Scientist: The target is cytoplasmic dynein light chain: MASEKKDKLEPQIKSVDMSEDMQQEAVEVAIEAMEKYHIEKDIAQYIKREFDSRKGATWHCVVGRNFGSFVTHETKHFIYFYLGHCAILLFKTQ

The starting design is a 64-residue minibinder: PPPEVTREYEVDEEGYVDDLIIYRDSKGKEYYFIFVSDSKDALEESEEFVKEAEKTIKELEKQQ

The two are predicted to dock like this:
């Protein structure tokens, strides 16, 4: 019987300034968002809202495969990663 | 600490571009410039993105 293949969404961390617990939570929330939504803005909105609720305001999230961004963030509150081909940027500002 | 600029540039076999530039100023504040694209012009656009990021970094350094 064939075992499960590597077609699961595995995170690829591109850059991070965030505790390991928070990194794991960002990935878990992003997976939940992608299970519920297929439109990038809805995915981003879900992640932002979950982090605002769990961690306090103000978080920002960008999701996509075609974008440019120029941002700064509150220290220890930034992650940039992929799930599959979907780039996810999540960070907090004061 | 002294200011630092790093670049992590990747292009996959299908021409997808991920161009990441990180500027950390002398106070430790980090600025992220991110360009991702799967367009046919992505390589040319990433060159323009780098030029604009470098210009912005120079402007930020003058304000220090």
């Amino acid at each position: 019987m064939a075992s499960e293949k590597k077609d699961k969404l595995e995170p690829q961390i591109k850059s991070v300034d965030m505790s390991e617990d928070m990194q794991q939570e960002a990935v878990e929330v992003a997976i939940e968002a992608m299970e519920k939504y297929h439109i990038e803005k809805d995915i981003a909105q879900y992640i932002k809202r979950e982090f605002d609720s769990r961690k306090g305001a103000t978080w920002h999230c960008v999701v996509g495969r075609n974008f440019g961004s120029f941002v700064t963030h509150e220290t220890k509150h930034f992650i940039y990663f992929y799930l599959g081909h979907c780039a996810i940027l999540l960070f907090k500002t004061q | 600490p002294p200011p630092e600029v790093t670049r992590e540039y990747e292009v996959d076999e299908e021409g997808y571009v991920d161009d990441l530039i990180i500027y950390r100023d002398s106070k430790g504040k980090e600025y992220y410039f991110i360009f991702v694209s799967d367009s046919k012009d992505a390589l040319e656009e990433s060159e323009e993105f780098v030029k604009e990021a470098e210009k912005t970094i120079k402007e930020l350094e003058k304000q220090q």

Where do they meet?

Colleague: The binder's third strand pairs with the target strand around Phe67 to Val71. Its second strand faces target Lys14, Tyr80 and Tyr82, and its helix reaches target Phe70. All structures and outcomes here are computed, with nothing measured.

Scientist: What does D38L do? In a binder loop, Asp38 forms a salt bridge with target Arg65 and hydrogen bonds with target Asn66.

Colleague: It ranks worse than the starting design, which stays. The prediction cannot place the binder reliably, perhaps because leucine offers neither charge nor side-chain hydrogen bonding to this polar patch.

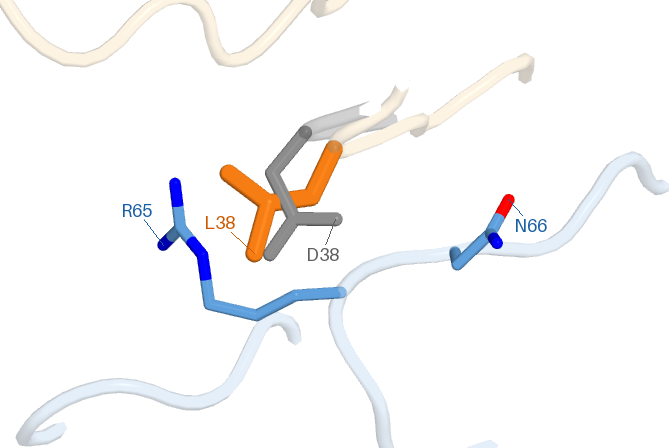
D38L beside target Arg65 and Asn66, with the old side chain gray, the new one orange and target residues blue. Throughout, dashed lines are the polar contacts of just the one model drawn; some don't hold up in repeat predictions, and the text doesn't count them.

Scientist: And Y16K/D18E/Y32V/V36L? On the target, binder Tyr16 contacts Arg65 and Tyr82, while Asp18 bonds to Lys14, Tyr80 and Tyr82. Binder Tyr32 meets target Ser15, Val71, His73 and Phe78, and Val36 meets target Asn66 and Phe67.

Colleague: This comes out far ahead in the prediction and becomes the best design so far. Lys16 only grazes the target, Glu18 retains the polar contacts and leans on target Tyr80, and Val32 keeps target Val71 and Phe78. Leu36 rests against target Arg65, Phe67 and Tyr82, and binder Ile34 also gains Phe67. The strand may fit more snugly, though no mutation can be credited alone.

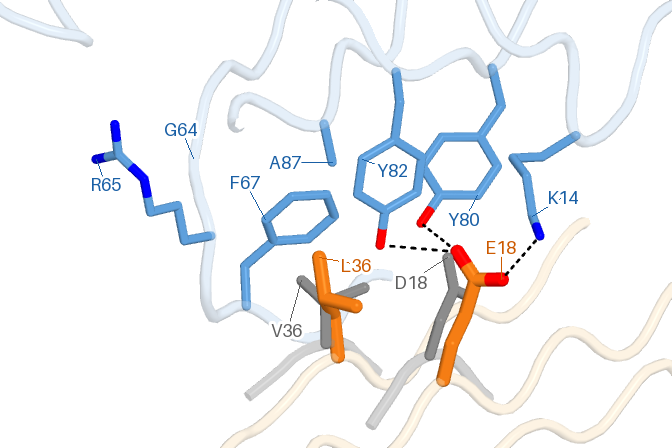
V36L and D18E among target Lys14, Arg65, Phe67, Tyr80 and Tyr82.

Scientist: On that background, what about Y31S? Binder Tyr31, in the third strand, lies against target Thr72.

Colleague: It ranks better and is carried forward. Ser31 keeps that contact and adds a hydrogen bond to Thr72. Binder Glu30 switches its backbone bond from target Thr72 to His73, and the binder's helix brings Glu52 and Ala53 onto target Phe70. The smaller side chain probably lets strand and helix settle closer.

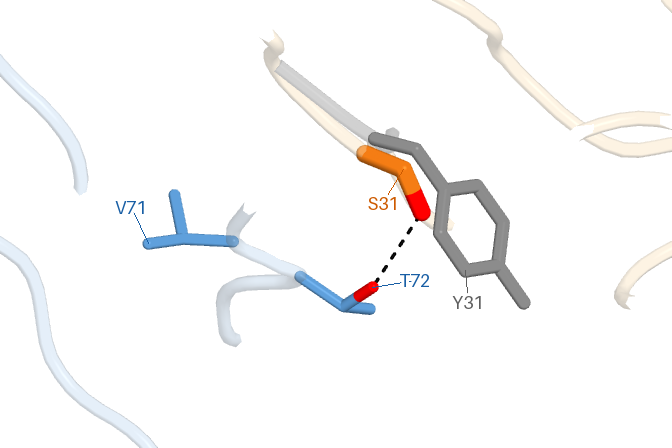
Y31S beside target Val71 and Thr72.

Scientist: How does K16Y/S31H/V32P/L36V fare? Binder Lys16 now bonds to target Arg65's backbone and Ser31 to target Thr72. Val32 meets target Val71 and Phe78, and Leu36 target Arg65 and Phe67.

Colleague: It ranks far worse. The binder shifts, with Val36 pairing with target Ser69 instead of Phe67. Tyr16 moves to target Lys14 and Tyr80, Pro32 touches target His73, and His31 has no lasting partner. Proline lacks a backbone amide hydrogen, so it may disrupt the strand pairing, but it is not isolated here.

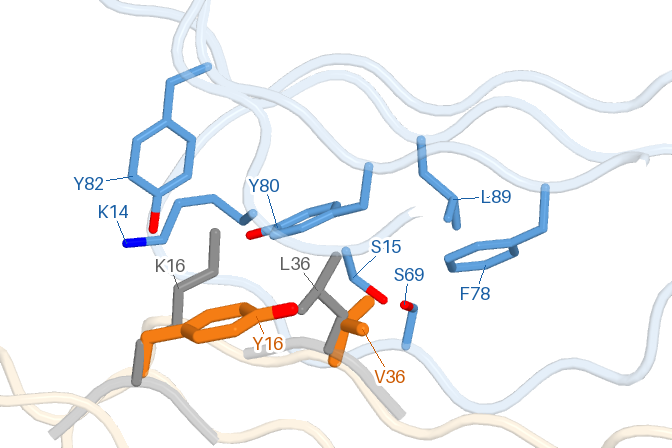
L36V and K16Y near target Lys14, Ser69 and Tyr80, with the old binder overlaid on the new placement.

Scientist: What about A53M, at the binder's helix alanine that touches target Phe70?

Colleague: The predicted effect is strongly negative. Met53 makes no consistent target contact, and binder Phe49 and Glu52 lose Phe70 too, although binder Asp38 gains bonds to target Arg65 and Asn66. Methionine seems too long for the helix to sit close.

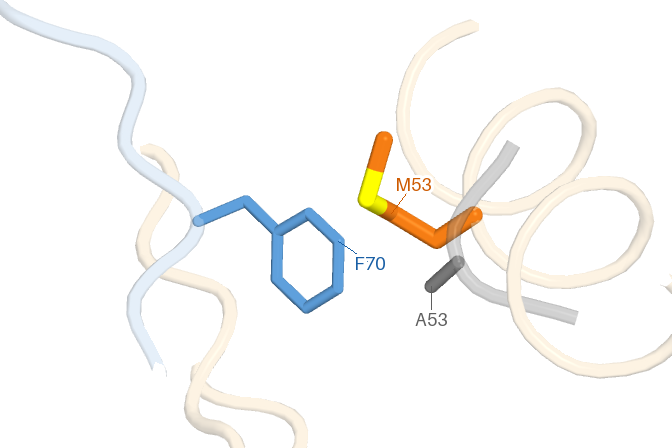
A53M beside target Phe70.

Scientist: Binder Phe33 touches the same ring from the third strand. What happens with F33N?

Colleague: The design falls far behind in the prediction, with no dependable binding arrangement. A small polar amide probably cannot replace the broad nonpolar contact between aromatic rings.

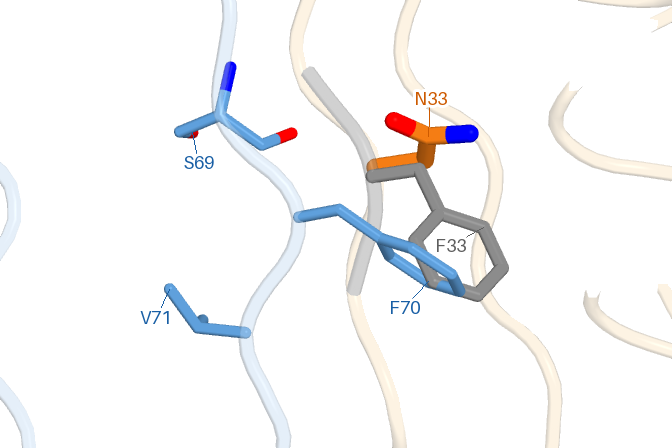
F33N beside target Ser69, Phe70 and Val71.

Scientist: And V32I? Binder Val32 pairs with target Val71's backbone and rests on target Phe78.

Colleague: It is expected to be a weaker binder. Ile32 keeps those contacts and adds target His73, but binder Ala53 loses target Phe70, and binder Lys16 sits near the similarly charged target Arg65. The added bulk may nudge the binder, costing more elsewhere than it gains locally.

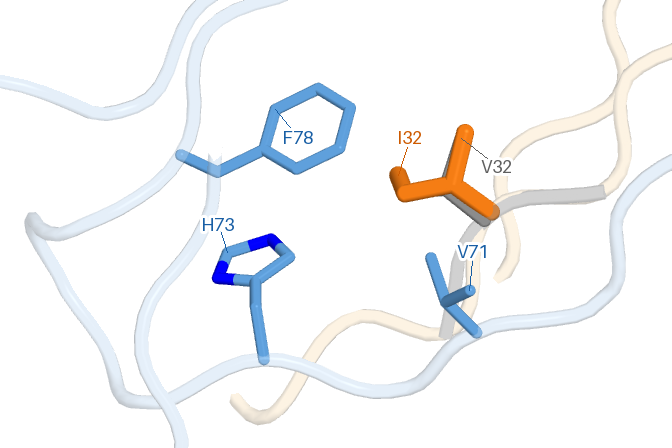
V32I among target Val71, His73 and Phe78.

Scientist: What of E18A/I22M/K29E/F33L? Binder Glu18 bonds to target Lys14 and Tyr80. Ile22 grazes target Ser15, Lys29 touches target Thr72, and Phe33 target Phe70.

Colleague: That ranks far worse. Met22, Glu29 and Leu33 keep the same partners, but Ala18 merely brushes target Tyr82, and binder Phe49 and Glu52 leave target Phe70. Losing the glutamate's bonds and loosening the helix could both contribute.

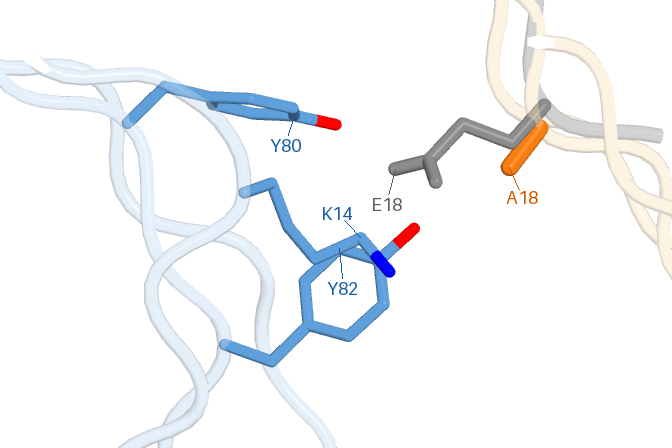
E18A near target Lys14, Tyr80 and Tyr82.

Scientist: Consider K29V/L36E/D38N/F49L. Binder Lys29 touches target Thr72, and Leu36 target Arg65 and Phe67. Asp38 has a backbone bond to target Asn66, and Phe49 lies on target Phe70.

Colleague: It comes out far behind in the prediction, and no reliable complex emerges. Placing a charged glutamate beside target Phe67 may be costly, though the other mutations cloud that reading.

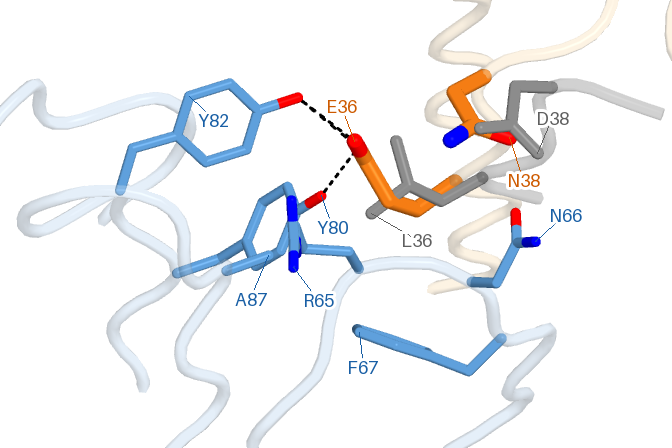
L36E and D38N near target Arg65, Asn66 and Phe67.

Scientist: What does L36V do alone? Binder Leu36 lies against target Arg65 and Phe67 and pairs with the latter's backbone.

Colleague: It ranks about the same, so leucine stays. Val36 gives up the packing but holds the backbone bond, while binder Glu18 gains target Tyr82. This suggests that leucine's extra reach matters little, and that valine alone does not explain the shifted strand in the proline design.

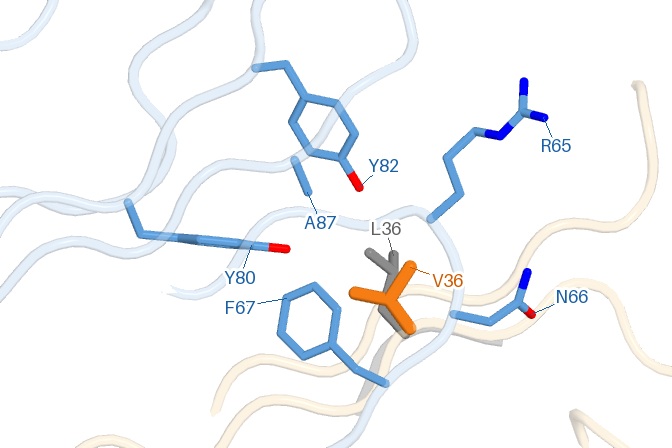
L36V near target Arg65, Phe67 and Tyr82.

Scientist: And E18Q/I22V/I34A/F49V? Binder Glu18 bonds to target Lys14 and Tyr80, Ile22 skims target Ser15, and Phe49 meets target Phe70. Binder Ile34 pairs with target Ser69 and nestles among Phe67, Tyr80 and Leu89.

Colleague: A much weaker binder is expected, and its position is uncertain. Alanine would underfill that hydrophobic patch, glutamine cannot form a salt bridge, and valine offers Phe70 less surface. Any of these could matter.

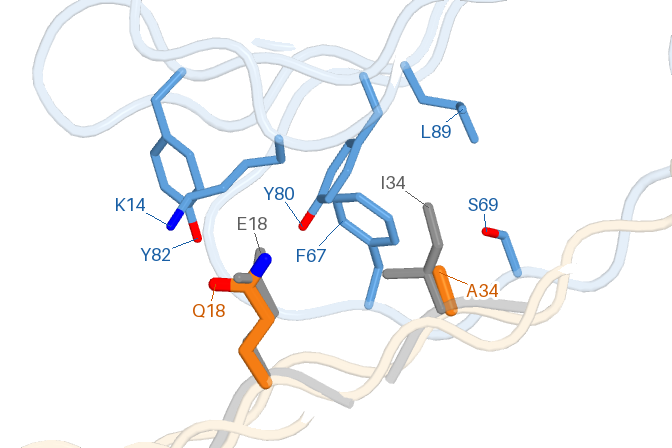
I34A and E18Q near target Lys14, Phe67, Tyr80 and Leu89, with the variant overlaid on the earlier design's placement.

Scientist: How about E10Y/V32Y/L36T/D38W? Glu10, in the binder's first strand, forms a salt bridge with target Lys14. Val32 contacts target Val71 and Phe78, Leu36 target Arg65 and Phe67, and Asp38 target Asn66.

Colleague: The predicted effect is large and negative. Without a trustworthy complex, there are no new contacts to explain it. Trading acids for large aromatics near the target's positive charges is one possible cause.

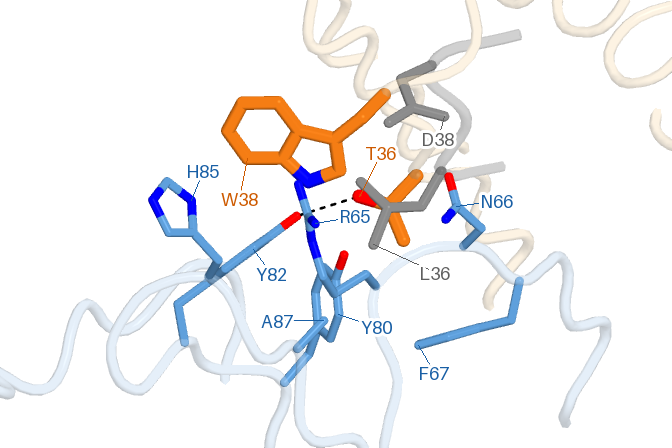
L36T and D38W near target Arg65, Asn66 and Phe67.

Scientist: What about E18Q/E30Q/E52D/A53R? Binder Glu18 bonds to target Lys14 and Tyr80, and Glu30 to target His73, close to the target's acidic Asp17. Binder Glu52 and Ala53 touch target Phe70.

Colleague: It ranks far worse, with no clear placement. Arginine at position 53 may crowd the helix as methionine seems to, but its effect cannot be separated from the rest.

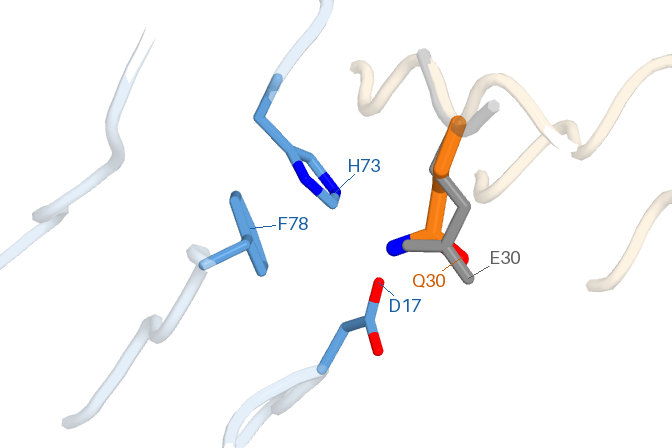
E30Q near target Asp17, His73 and Phe78.

Scientist: And V11I/K16Y/S31Y/V32F? Binder Val11 has no regular target partner. Lys16 bonds to target Arg65, Ser31 to target Thr72, and Val32 meets target Val71 and Phe78.

Colleague: This lands far behind in the prediction, which leaves the interface unresolved. Aromatics at positions 31 and 32 may obstruct close approach, consistent with the single mutations Y31S and V32I.

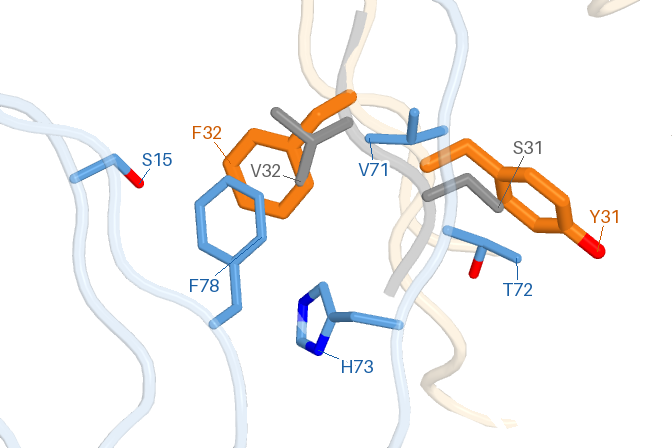
V32F and S31Y near target Val71, Thr72, His73 and Phe78.

Scientist: What comes of L20F/I22R/E30R/F49A? Binder Leu20 brushes target Lys14 and Ser15, and Ile22 just the latter. Glu30 bonds to target His73, and Phe49 rests on target Phe70.

Colleague: It is expected to be a far weaker binder, and no convincing arrangement appears. Losing both the glutamate's hydrogen bond and the helix's aromatic contact is a plausible reason, though unproven.

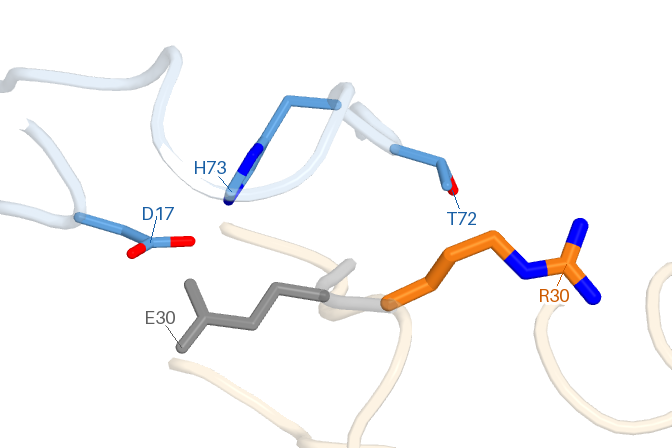
E30R near target Asp17, Thr72 and His73, with the variant overlaid on the earlier design's placement.

Scientist: Take K16L/E30D/F49L/T56G. Binder Lys16 bonds to target Arg65's backbone and Glu30 to target His73, while Phe49 and Thr56 touch target Phe70.

Colleague: It ranks far worse. Leu16 lies against target Arg65 and Tyr82, and Asp30 keeps the backbone pairing with His73 but loses the side-chain bond. The helix lets go of Phe70, which binder Tyr23 and Ser31 now touch. The shorter acid and glycine's tendency to destabilize helices may both contribute.

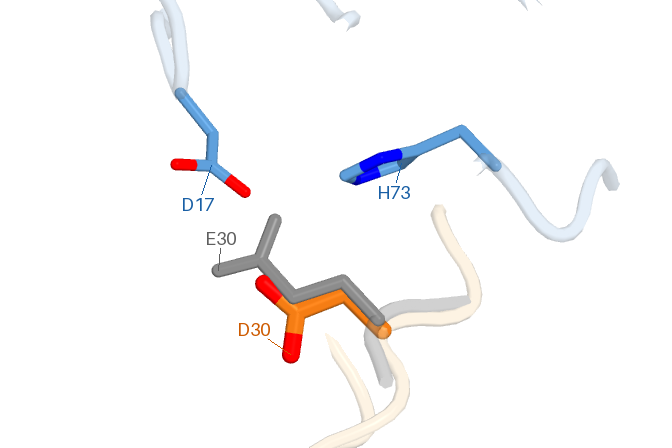
E30D near target Asp17 and His73.

Scientist: What does S37Y do? Ser37, at the end of the binder's third strand, makes only glancing contact with target Asn66.

Colleague: The predicted effect is strongly negative, and the binder's location becomes uncertain. That faint contact doesn't explain it, although there may be no room for a ring here.

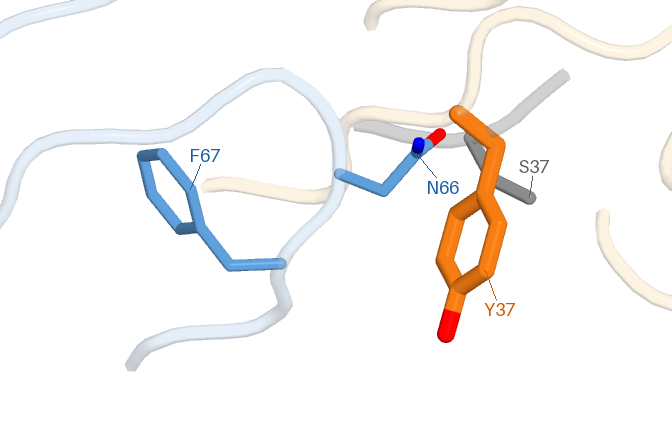
S37Y beside target Asn66 and Phe67.

Scientist: And E30K? Binder Glu30 bonds to target His73 through backbone and side chain, and sits near the negative charge of target Asp17.

Colleague: It comes out far behind in the prediction. Lys30 removes the like-charge pairing and keeps the backbone bond and packing with His73, but the side-chain bond disappears, and binder Glu52 loses target Phe70. That hydrogen bond, also missing with aspartate, probably outweighs any repulsion.

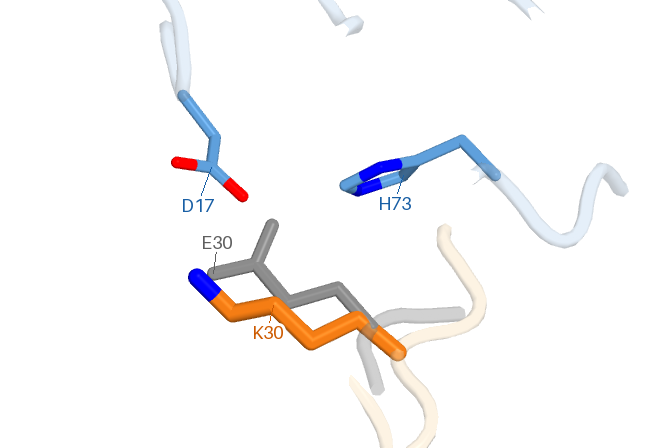
E30K near target Asp17 and His73.

Scientist: What about S31H alone? Binder Ser31 touches and hydrogen bonds to target Thr72.

Colleague: It ranks worse. His31 preserves those interactions, yet binder Glu52 and Ala53 come off target Phe70. Those helix contacts are also absent with tyrosine here, so serine's advantage probably lies in its small size more than its hydrogen bond.

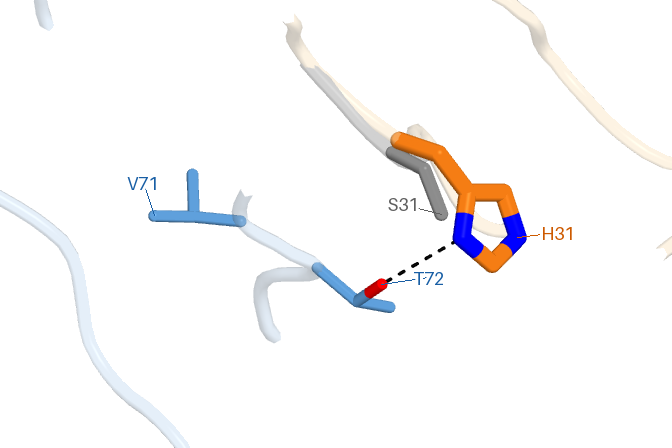
S31H beside target Val71 and Thr72.

Scientist: Which design is best overall?

Colleague: The one carrying Y16K/D18E/Y31S/Y32V/V36L, which ranks far better than the start and has a confidently predicted interface. Its sequence is: PPPEVTREYEVDEEGKVEDLIIYRDSKGKESVFIFLSDSKDALEESEEFVKEAEKTIKELEKQQ

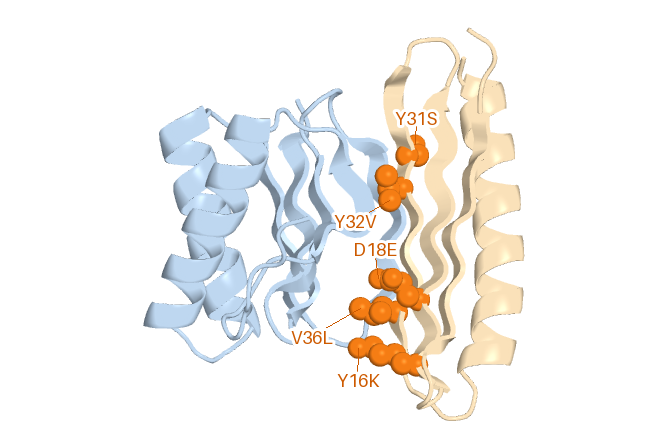
The final complex, with the target pale blue, the binder pale orange and side chains that differ from the start as orange spheres.

Scientist: So what does this target want from a binder?

Colleague: The predictions favor a strand that extends the target's sheet, with binder positions 30, 32, 34 and 36 pairing with target His73, Val71, Ser69 and Phe67. Along it, they prefer glutamate at 30, a small serine at 31, a compact valine at 32 and either leucine or valine at 36. Binder Ile34 covers the hydrophobic patch, though its contribution is never isolated.

They also favor surrounding target Phe70 with the binder's aromatic Phe33 and helix residues Phe49, Glu52, Ala53 and Thr56, with position 53 kept small. At the polar edges, the best design has Glu10 and Glu18 facing target Lys14, supported only by grouped mutations, and Asp38 beside target Asn66.

The predictions argue against extra bulk at binder positions 31, 32, 37 and 53, a small polar residue at 33, charge reversal at 30, leucine at 38 and probably proline within the pairing strand. Judge each mutation across the whole interface, because several keep their local contacts while the helix loses some of its hold on target Phe70.